# Variants of a minibinder against NifU

The target is the nitrogen fixation protein NifU from Acetobacter.

Target sequence: MTHTGDVAALYDELIVGRSRQPQFNGHLENPQATGEGRNPLCGDKTRVEIGVEEYHISAVRHVTRGCAICLAAADLMAERVTGLKKAEALTVAQKFSAMLVGDESHSSSGTEETELGILTIFSPLQSHRARIRCAELPWVALKEALSHVDI

Starting binder sequence: MSFEERLARLFRRVEEEASEENLERLARAIKGHNLKAFEYFAERGSARDFANYATMRYFPKLEAELSEKLARAFMKVFDENYEEYMRRKRQ

Predicted starting complex, target first:
């Protein structure tokens, strides 16, 4: 943790570590669907592949070129949504976006934080609108991939 | 003149005209003032990560297109200083 405020927390060991050594990077042998996201302003891009078994997401992989925030967001997204049904993964995507834009300003229901888990480390982006896109790009790709499966 | 006053003047020039020259002057002033951030990303990150950190740290509410232009100026300033820093850091 640094003394430079909330944005410094984004560059702690978890985000930097995941960006350097992602656990879900790569390709699936037989992906059920794929999706892509690209940020035309900075050139960040990610490609997401999903596998589906028994009506749930059985595997997620990504290939991401971008900043540490984008890379870590892609990897943590893959970790968080593996094992979920499509509807559940889309709910996580919606709550993640709401956290970033501040729609959660007085919500203390508790269920949202539990559903996001480790993804709450991106909450400091709430104050930095120009960089929210970095964390949302993998979810754009995931939503596209999920749109191609009927589960 | 304090750093805050200098920063305000440099930023006002960028608001008036977002030229590469004005953006780079602002970026150089910030890099020089916050050398610790530059060193951190020179060792552990990238020019893009330094630029993202600096734009968020100093201009958290900046509009996205201008923020990206400023980020590119930070990246250029980072690259200009990176080789010299790494040379000096080695014995």
């Amino acid at each position: 943790m640094t003394h430079t405020g909330d944005v410094a927390a984004l560059y702690d060991e978890l985000i930097v570590g995941r960006s350097r050594q992602p656990q879900f990077n790569g390709h699936l042998e037989n992906p059920q669907a794929t999706g892509e996201g690209r940020n035309p302003l900075c050139g960040d891009k990610t490609r997401v592949e999903i596998g589906v078994e028994e009506y749930h997401i059985s595997a997620v992989r990504h290939v991401t070129r971008g900043c540490a925030i984008c890379l870590a967001a892609a990897d943590l997204m893959a970790e968080r949504v593996t094992g979920l049904k499509k509807a559940e993964a889309l709910t996580v995507a919606q709550k993640f976006s709401a956290m970033l834009v501040g729609d959660e300003s007085h919500s203390s229901s508790g269920t949202e934080e539990t559903e996001l888990g480790i993804l709450t480390i991106f909450s400091p982006l709430q104050s930095h609108r120009a960089r929210i896109r970095c964390a949302e790009l993998p979810w754009v790709a995931l939503k596209e991939a999920l749109s191609h499966v009927d589960i | 003149m304090s750093f805050e006053e200098r920063l305000a003047r440099l930023f006002r020039r960028v608001e008036e005209e977002a030229s590469e020259e004005n953006l780079e002057r602002l970026a150089r002033a910030i890099k020089g003032h916050n050398l610790k951030a530059f060193e951190y990303f020179a060792e552990r990150g990238s020019a893009r990560d330094f630029a993202n950190y600096a734009t968020m740290r100093y201009f958290p509410k900046l509009e996205a297109e201008l923020s990206e232009k400023l980020a590119r100026a930070f990246m250029k300033v980072f690259d200009e200083n990176y080789e010299e820093y790494m040379r000096r850091k080695r014995q």

All structures and effects on binding described here are computational predictions, not measurements.

## Tyrosine 40 to valine

The first trial changes the binder's tyrosine 40 to valine. In helix 3, Tyr40 hydrogen-bonds to the backbone of target Tyr11.

The swap lowers predicted affinity, so the starting design remains the parent sequence. Val40 makes no lasting target contact, probably because it is short and lacks a hydrogen-bonding group.

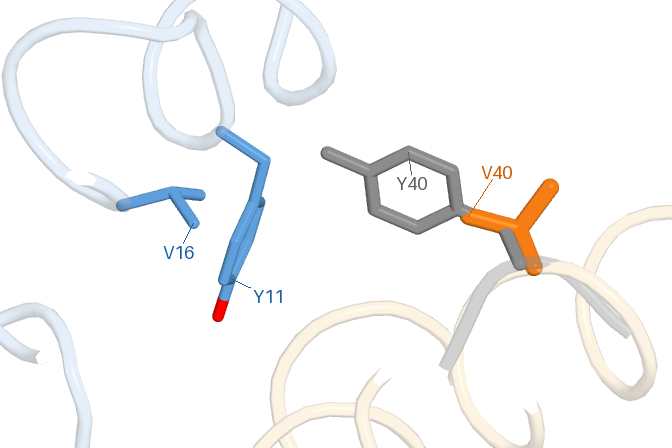
Tyrosine 40 to valine beside target Tyr11 and Val16, with the old side chain gray, the new one orange and target residues blue. Only one of the repeated predictions is pictured each time, with dashes for its possible hydrogen bonds; the text follows the consensus of the predictions, so the two can differ.

## Aspartate 49 to alanine

Binder Asp49, in helix 4, rests against target Ala68 and hydrogen-bonds to its backbone. This trial changes aspartate 49 to alanine.

With this swap, the binder is predicted to hold the target far less firmly, and the parent sequence stands. No reliable bound arrangement emerges, suggesting that the carboxylate is an anchor that a methyl group cannot replace.

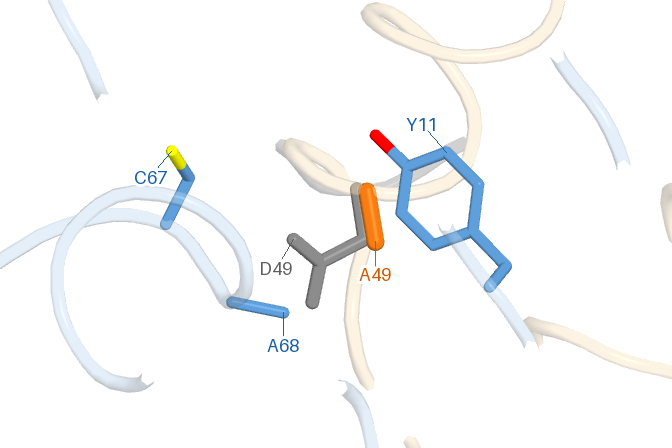
Aspartate 49 to alanine, overlaid on the parent's pose, with target Tyr11, Cys67 and Ala68.

## Glutamate 68 to serine

In binder helix 5, swapping glutamate 68 to serine shortens a side chain that lies against target Leu41 and Cys42.

Should the binder carry this swap, its affinity is expected to fall sharply, so Glu68 stays. The variant cannot be placed with confidence. Serine may be too short to reach this target loop.

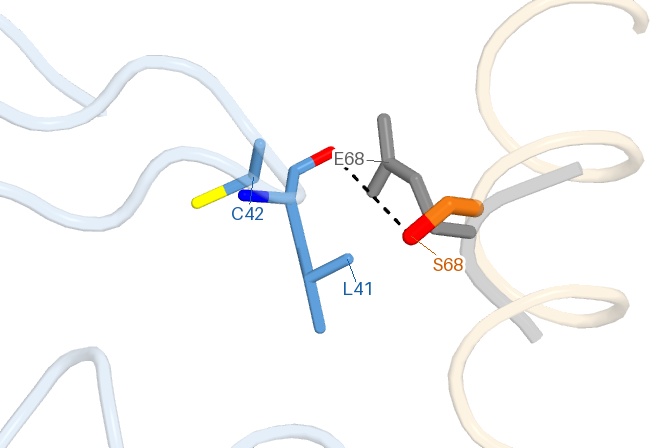
Glutamate 68 to serine, with target Leu41 and Cys42.

## Arginine 44 to aspartate

This trial changes arginine 44 to aspartate in binder helix 3, where the arginine's backbone hydrogen-bonds to target Arg20.

The predicted verdict is greatly reduced binding, and the swap is dropped. The modelled complex becomes uncertain. A backbone bond does not readily explain this, since aspartate has the same backbone atoms, though its weaker preference for helices may matter.

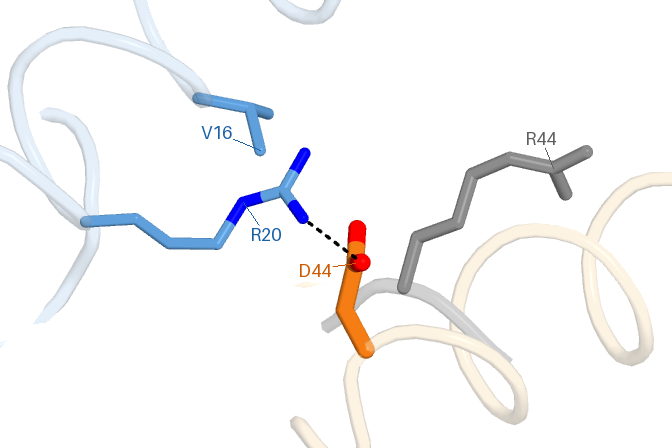
Arginine 44 to aspartate, with target Val16 and Arg20.

## Phenylalanine 41 to glutamate and proline 60 to aspartate

The binder takes phenylalanine 41 to glutamate together with proline 60 to aspartate. Phe41, in helix 3, leans on target Tyr11, while Pro60, in a loop, grazes target Ser127 and His128.

Much weaker binding is computed for the pair, and neither is kept. No dependable pose results. Losing an aromatic contact or loosening the loop could each be responsible.

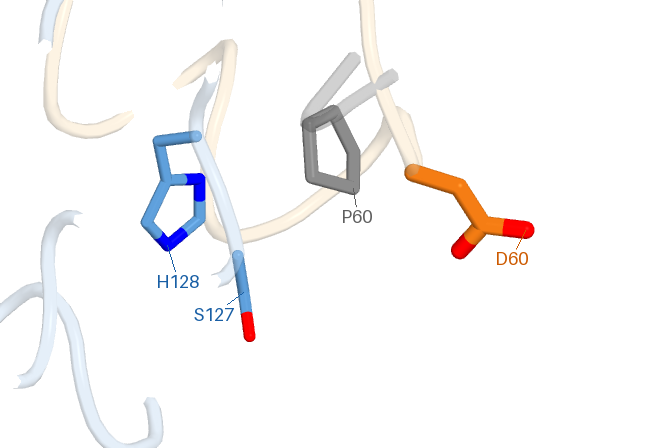
Proline 60 to aspartate, overlaid on the parent's pose, with target Ser127 and His128.

## Glycine 45 to leucine and alanine 64 to glutamate

This trial combines glycine 45 to leucine in binder helix 3 with alanine 64 to glutamate in helix 5. Gly45 only brushes target Arg20, and Ala64 sits against target Ala130.

Together the swaps lower predicted affinity steeply, leaving the parent sequence unchanged. The binder's placement is unresolved. A larger, charged residue may fit poorly against target Ala130, but this trial alone cannot separate the swaps.

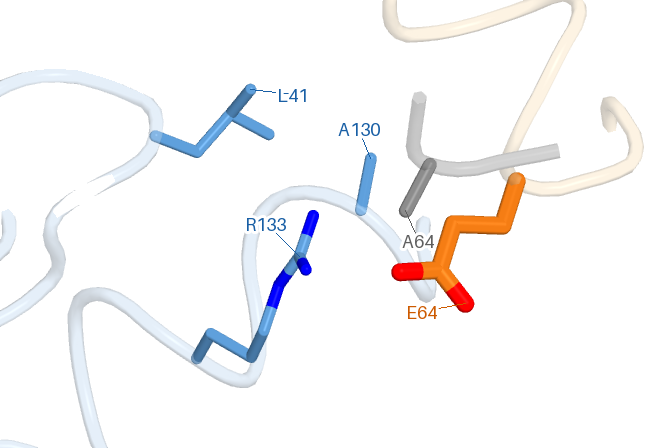
Alanine 64 to glutamate, with target Leu41, Ala130 and Arg133.

## Arginine 57 to leucine

Binder Arg57, in helix 4, lies against target Val7. The swap here is arginine 57 to leucine.

With leucine, the modelled binder holds the target about as firmly, and the parent sequence is retained. Leu57 meets target Thr4 instead, so one modest contact may simply replace another.

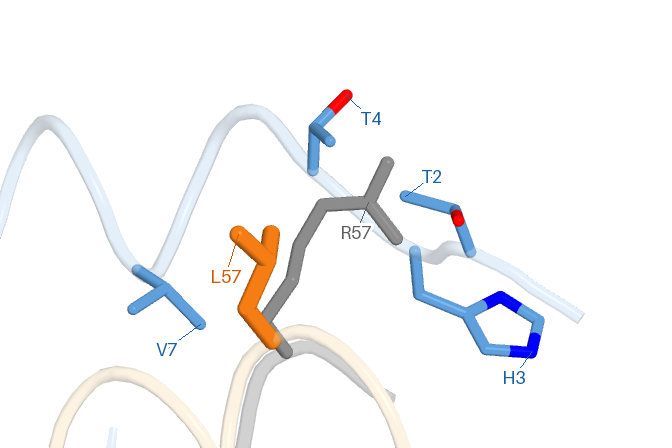
Arginine 57 to leucine, with target Thr2, His3, Thr4 and Val7.

## Arginine 57 to lysine

Changing arginine 57 to lysine keeps the binder's positive charge at the position that contacts target Val7.

Should the binder carry lysine, its predicted affinity rises, and this variant becomes the parent sequence. Lys57 only skims target Val7, while binder Asp49 gains packing against target Tyr11. The slimmer side chain may let helix 4 settle more favorably.

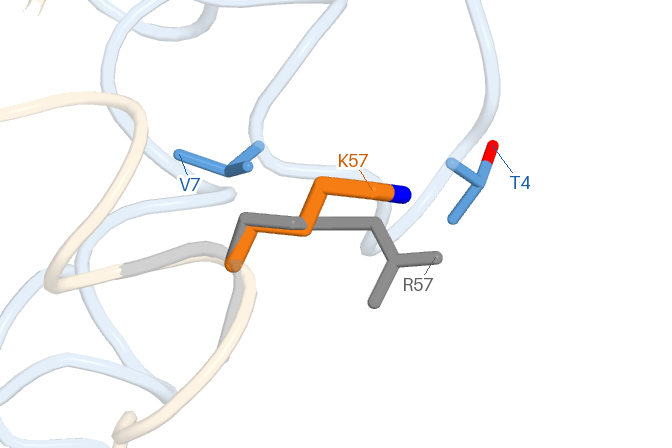
Arginine 57 to lysine, with target Thr4 and Val7.

## Tyrosine 40 to tryptophan

Swapping tyrosine 40 to tryptophan enlarges the binder residue that hydrogen-bonds to the backbone of target Tyr11.

The computed verdict is reduced binding, so the parent sequence stands. Trp40 packs against target Tyr11 and Val16, but the hydrogen bond is gone, and the added nonpolar contact apparently does not make up for it.

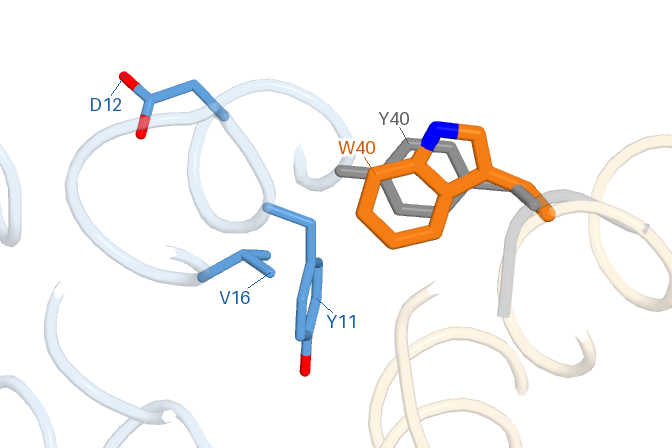
Tyrosine 40 to tryptophan, with target Tyr11, Asp12 and Val16.

## Tyrosine 40 to tryptophan and glycine 45 to leucine

This trial pairs tyrosine 40 to tryptophan with glycine 45 to leucine, both in binder helix 3. In the current parent, Tyr40 bonds to the backbone of target Tyr11, and Gly45 has no persistent target contact.

Much tighter binding is computed for the pair, and both swaps enter the parent sequence. Trp40 rests on target Tyr11, and Leu45 nestles against target Tyr11, Val16 and Ala68, while binder Asp49 loses its contact with Tyr11.

Since tryptophan alone does worse in the same parent, the gain points to leucine, which probably fills a hydrophobic space that glycine leaves empty. This also casts suspicion on Glu64 in the earlier pairing, although leucine is never tested alone.

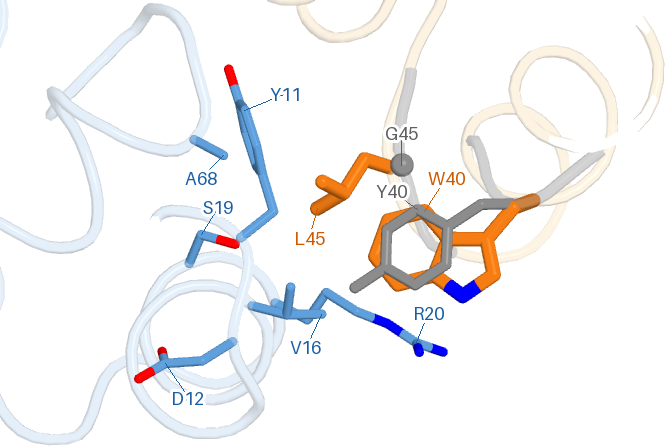
Glycine 45 to leucine and tyrosine 40 to tryptophan, with target Tyr11, Asp12, Val16, Ser19, Arg20 and Ala68.

## Arginine 48 to threonine

Binder Arg48, in helix 4, forms a salt bridge with target Asp44 and touches target Cys67. This trial changes arginine 48 to threonine.

The swap greatly lowers predicted affinity and is discarded. Thr48 still meets Cys67, but a short, neutral side chain cannot form the salt bridge, whose loss is the likely cause.

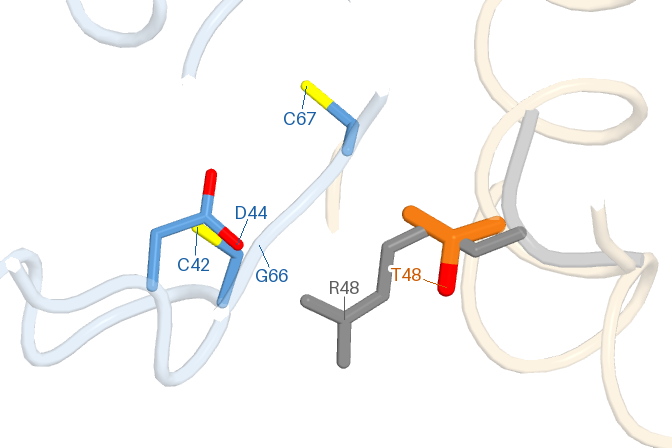
Arginine 48 to threonine, with target Cys42, Asp44, Gly66 and Cys67.

## Serine 19 to aspartate

The swap of serine 19 to aspartate falls in a binder loop, at a position with no stable target contact.

With aspartate, the binder is predicted to hold the target more firmly, and the swap joins the parent sequence. Asp19 makes no stable contact either, so the interface does not explain the gain. An effect on loop stability or overall charge is possible.

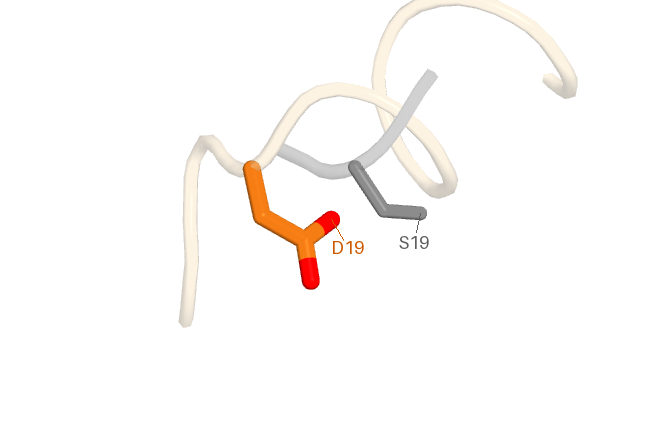
Serine 19 to aspartate, with no target residue near enough to be drawn.

## Leucine 45 to glutamate and asparagine 52 to glutamate

Here the binder takes leucine 45 to glutamate and asparagine 52 to glutamate. Leu45 now contacts target Tyr11, Val16, Arg20 and Ala68. Asn52, in helix 4, lies against target Arg131 and hydrogen-bonds to it.

Should the binder carry both, its affinity is expected to fall steeply, so neither is adopted. No trustworthy complex is obtained. Despite the nearby target arginines, burying charge in a largely nonpolar patch or disturbing the asparagine's bond could each be costly.

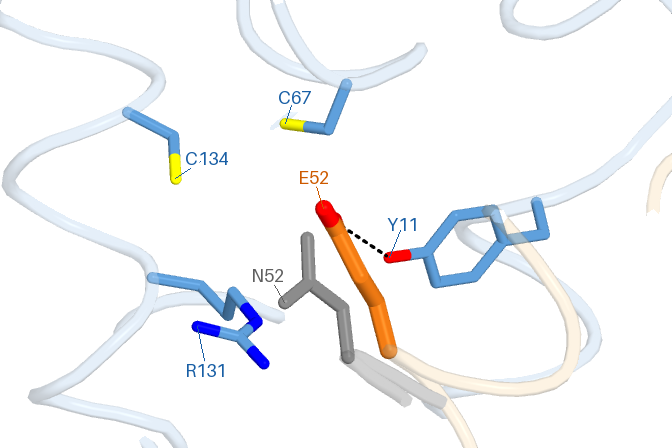
Asparagine 52 to glutamate, with target Tyr11, Cys67, Arg131 and Cys134.

## Glutamate 17 to aspartate and serine 67 to aspartate

This trial joins glutamate 17 to aspartate, in a binder loop, with serine 67 to aspartate, in helix 5. Glu17 has no regular target partner, whereas Ser67 hydrogen-bonds to target Arg131.

The predicted verdict is severely reduced binding, and the parent sequence is kept. The variant has no convincing docked position. Its place at the interface makes position 67 the likelier cause, but neither swap is isolated.

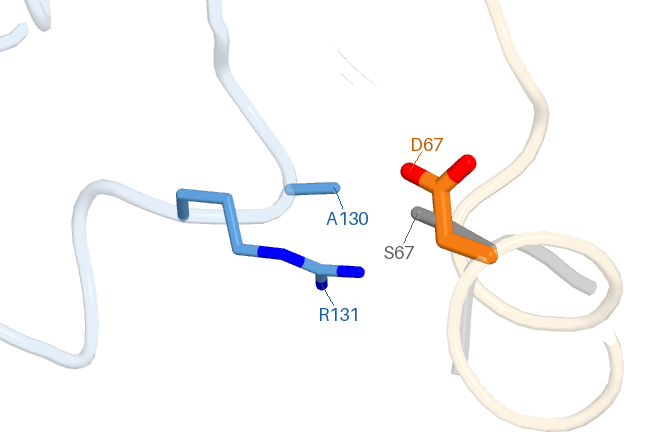
Serine 67 to aspartate, overlaid on the parent's pose, with target Ala130 and Arg131.

## Methionine 56 to isoleucine and alanine 71 to tryptophan

The swaps are methionine 56 to isoleucine in binder helix 4 and alanine 71 to tryptophan in helix 5. Met56 reaches among target Val7, Leu10, Tyr11, His128 and Arg131, while Ala71 lightly touches that arginine.

Far weaker binding is computed for this pair, which is set aside. Its bound geometry is uncertain. Branched isoleucine may not fit where flexible methionine does, or tryptophan may crowd target Arg131.

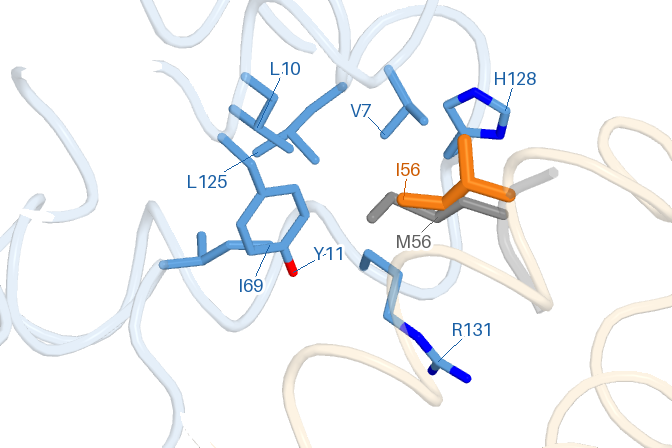
Methionine 56 to isoleucine, with target Val7, Leu10, Tyr11, Ile69, Leu125, His128 and Arg131.

## Phenylalanine 41 to leucine and asparagine 52 to leucine

This trial changes the binder's phenylalanine 41 to leucine and asparagine 52 to leucine. Phe41 presses on target Tyr11, and Asn52 both touches and hydrogen-bonds to target Arg131.

The swaps lower predicted affinity sharply and are not carried forward. No well-defined complex emerges. Leucine offers neither an aromatic ring nor a polar amide, and either loss might account for the result.

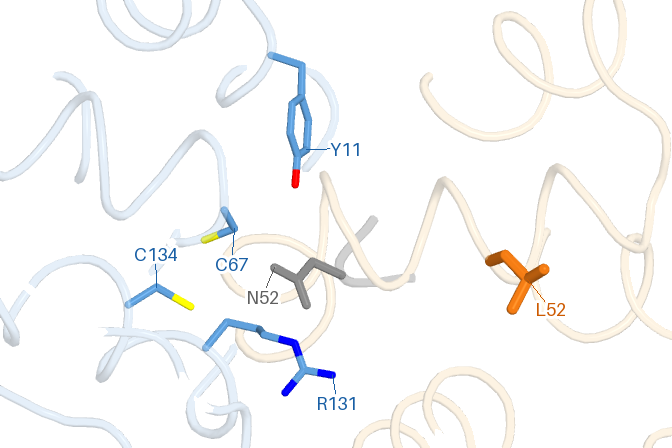
Asparagine 52 to leucine, overlaid on the parent's pose, with target Tyr11, Cys67, Arg131 and Cys134.

## The resulting design and what NifU favors

The best design overall carries serine 19 to aspartate, tyrosine 40 to tryptophan, glycine 45 to leucine and arginine 57 to lysine. It is predicted to bind far better than the starting design, with a confidently modelled interface.

Final binder sequence: MSFEERLARLFRRVEEEADEENLERLARAIKGHNLKAFEWFAERLSARDFANYATMKYFPKLEAELSEKLARAFMKVFDENYEEYMRRKRQ

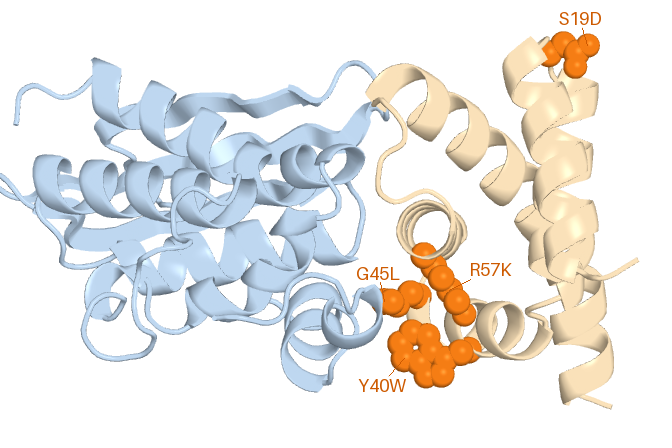
The whole final complex, with the target pale blue, the binder pale orange and side chains that differ from the start as orange spheres.

The predictions favor a binder that surrounds target Tyr11 with aromatic and nonpolar side chains, here Trp40, Phe41, Leu45, Tyr53 and Met56. Leucine at position 45 has the strongest support, while tryptophan at position 40 appears in an improved design only alongside it. Among polar binder residues, single swaps support Arg48 near target Asp44 and Cys67, Asp49 at the backbone of target Ala68, and the long Glu68 against target Leu41 and Cys42. Lysine is preferred at binder position 57, and aspartate at position 19.

The binder's neutral Asn52, Thr55 and Ser67 hydrogen-bond to target Arg131, and its Arg72 to the backbone of target Leu41, though none is tested alone. The predictions argue against shortening binder residues 48, 49 and 68, and against valine at 40 or aspartate at 44. More tentatively, since the evidence comes from paired swaps, they disfavor new acidic residues in the nonpolar patch and changes to the close fit around target Arg131.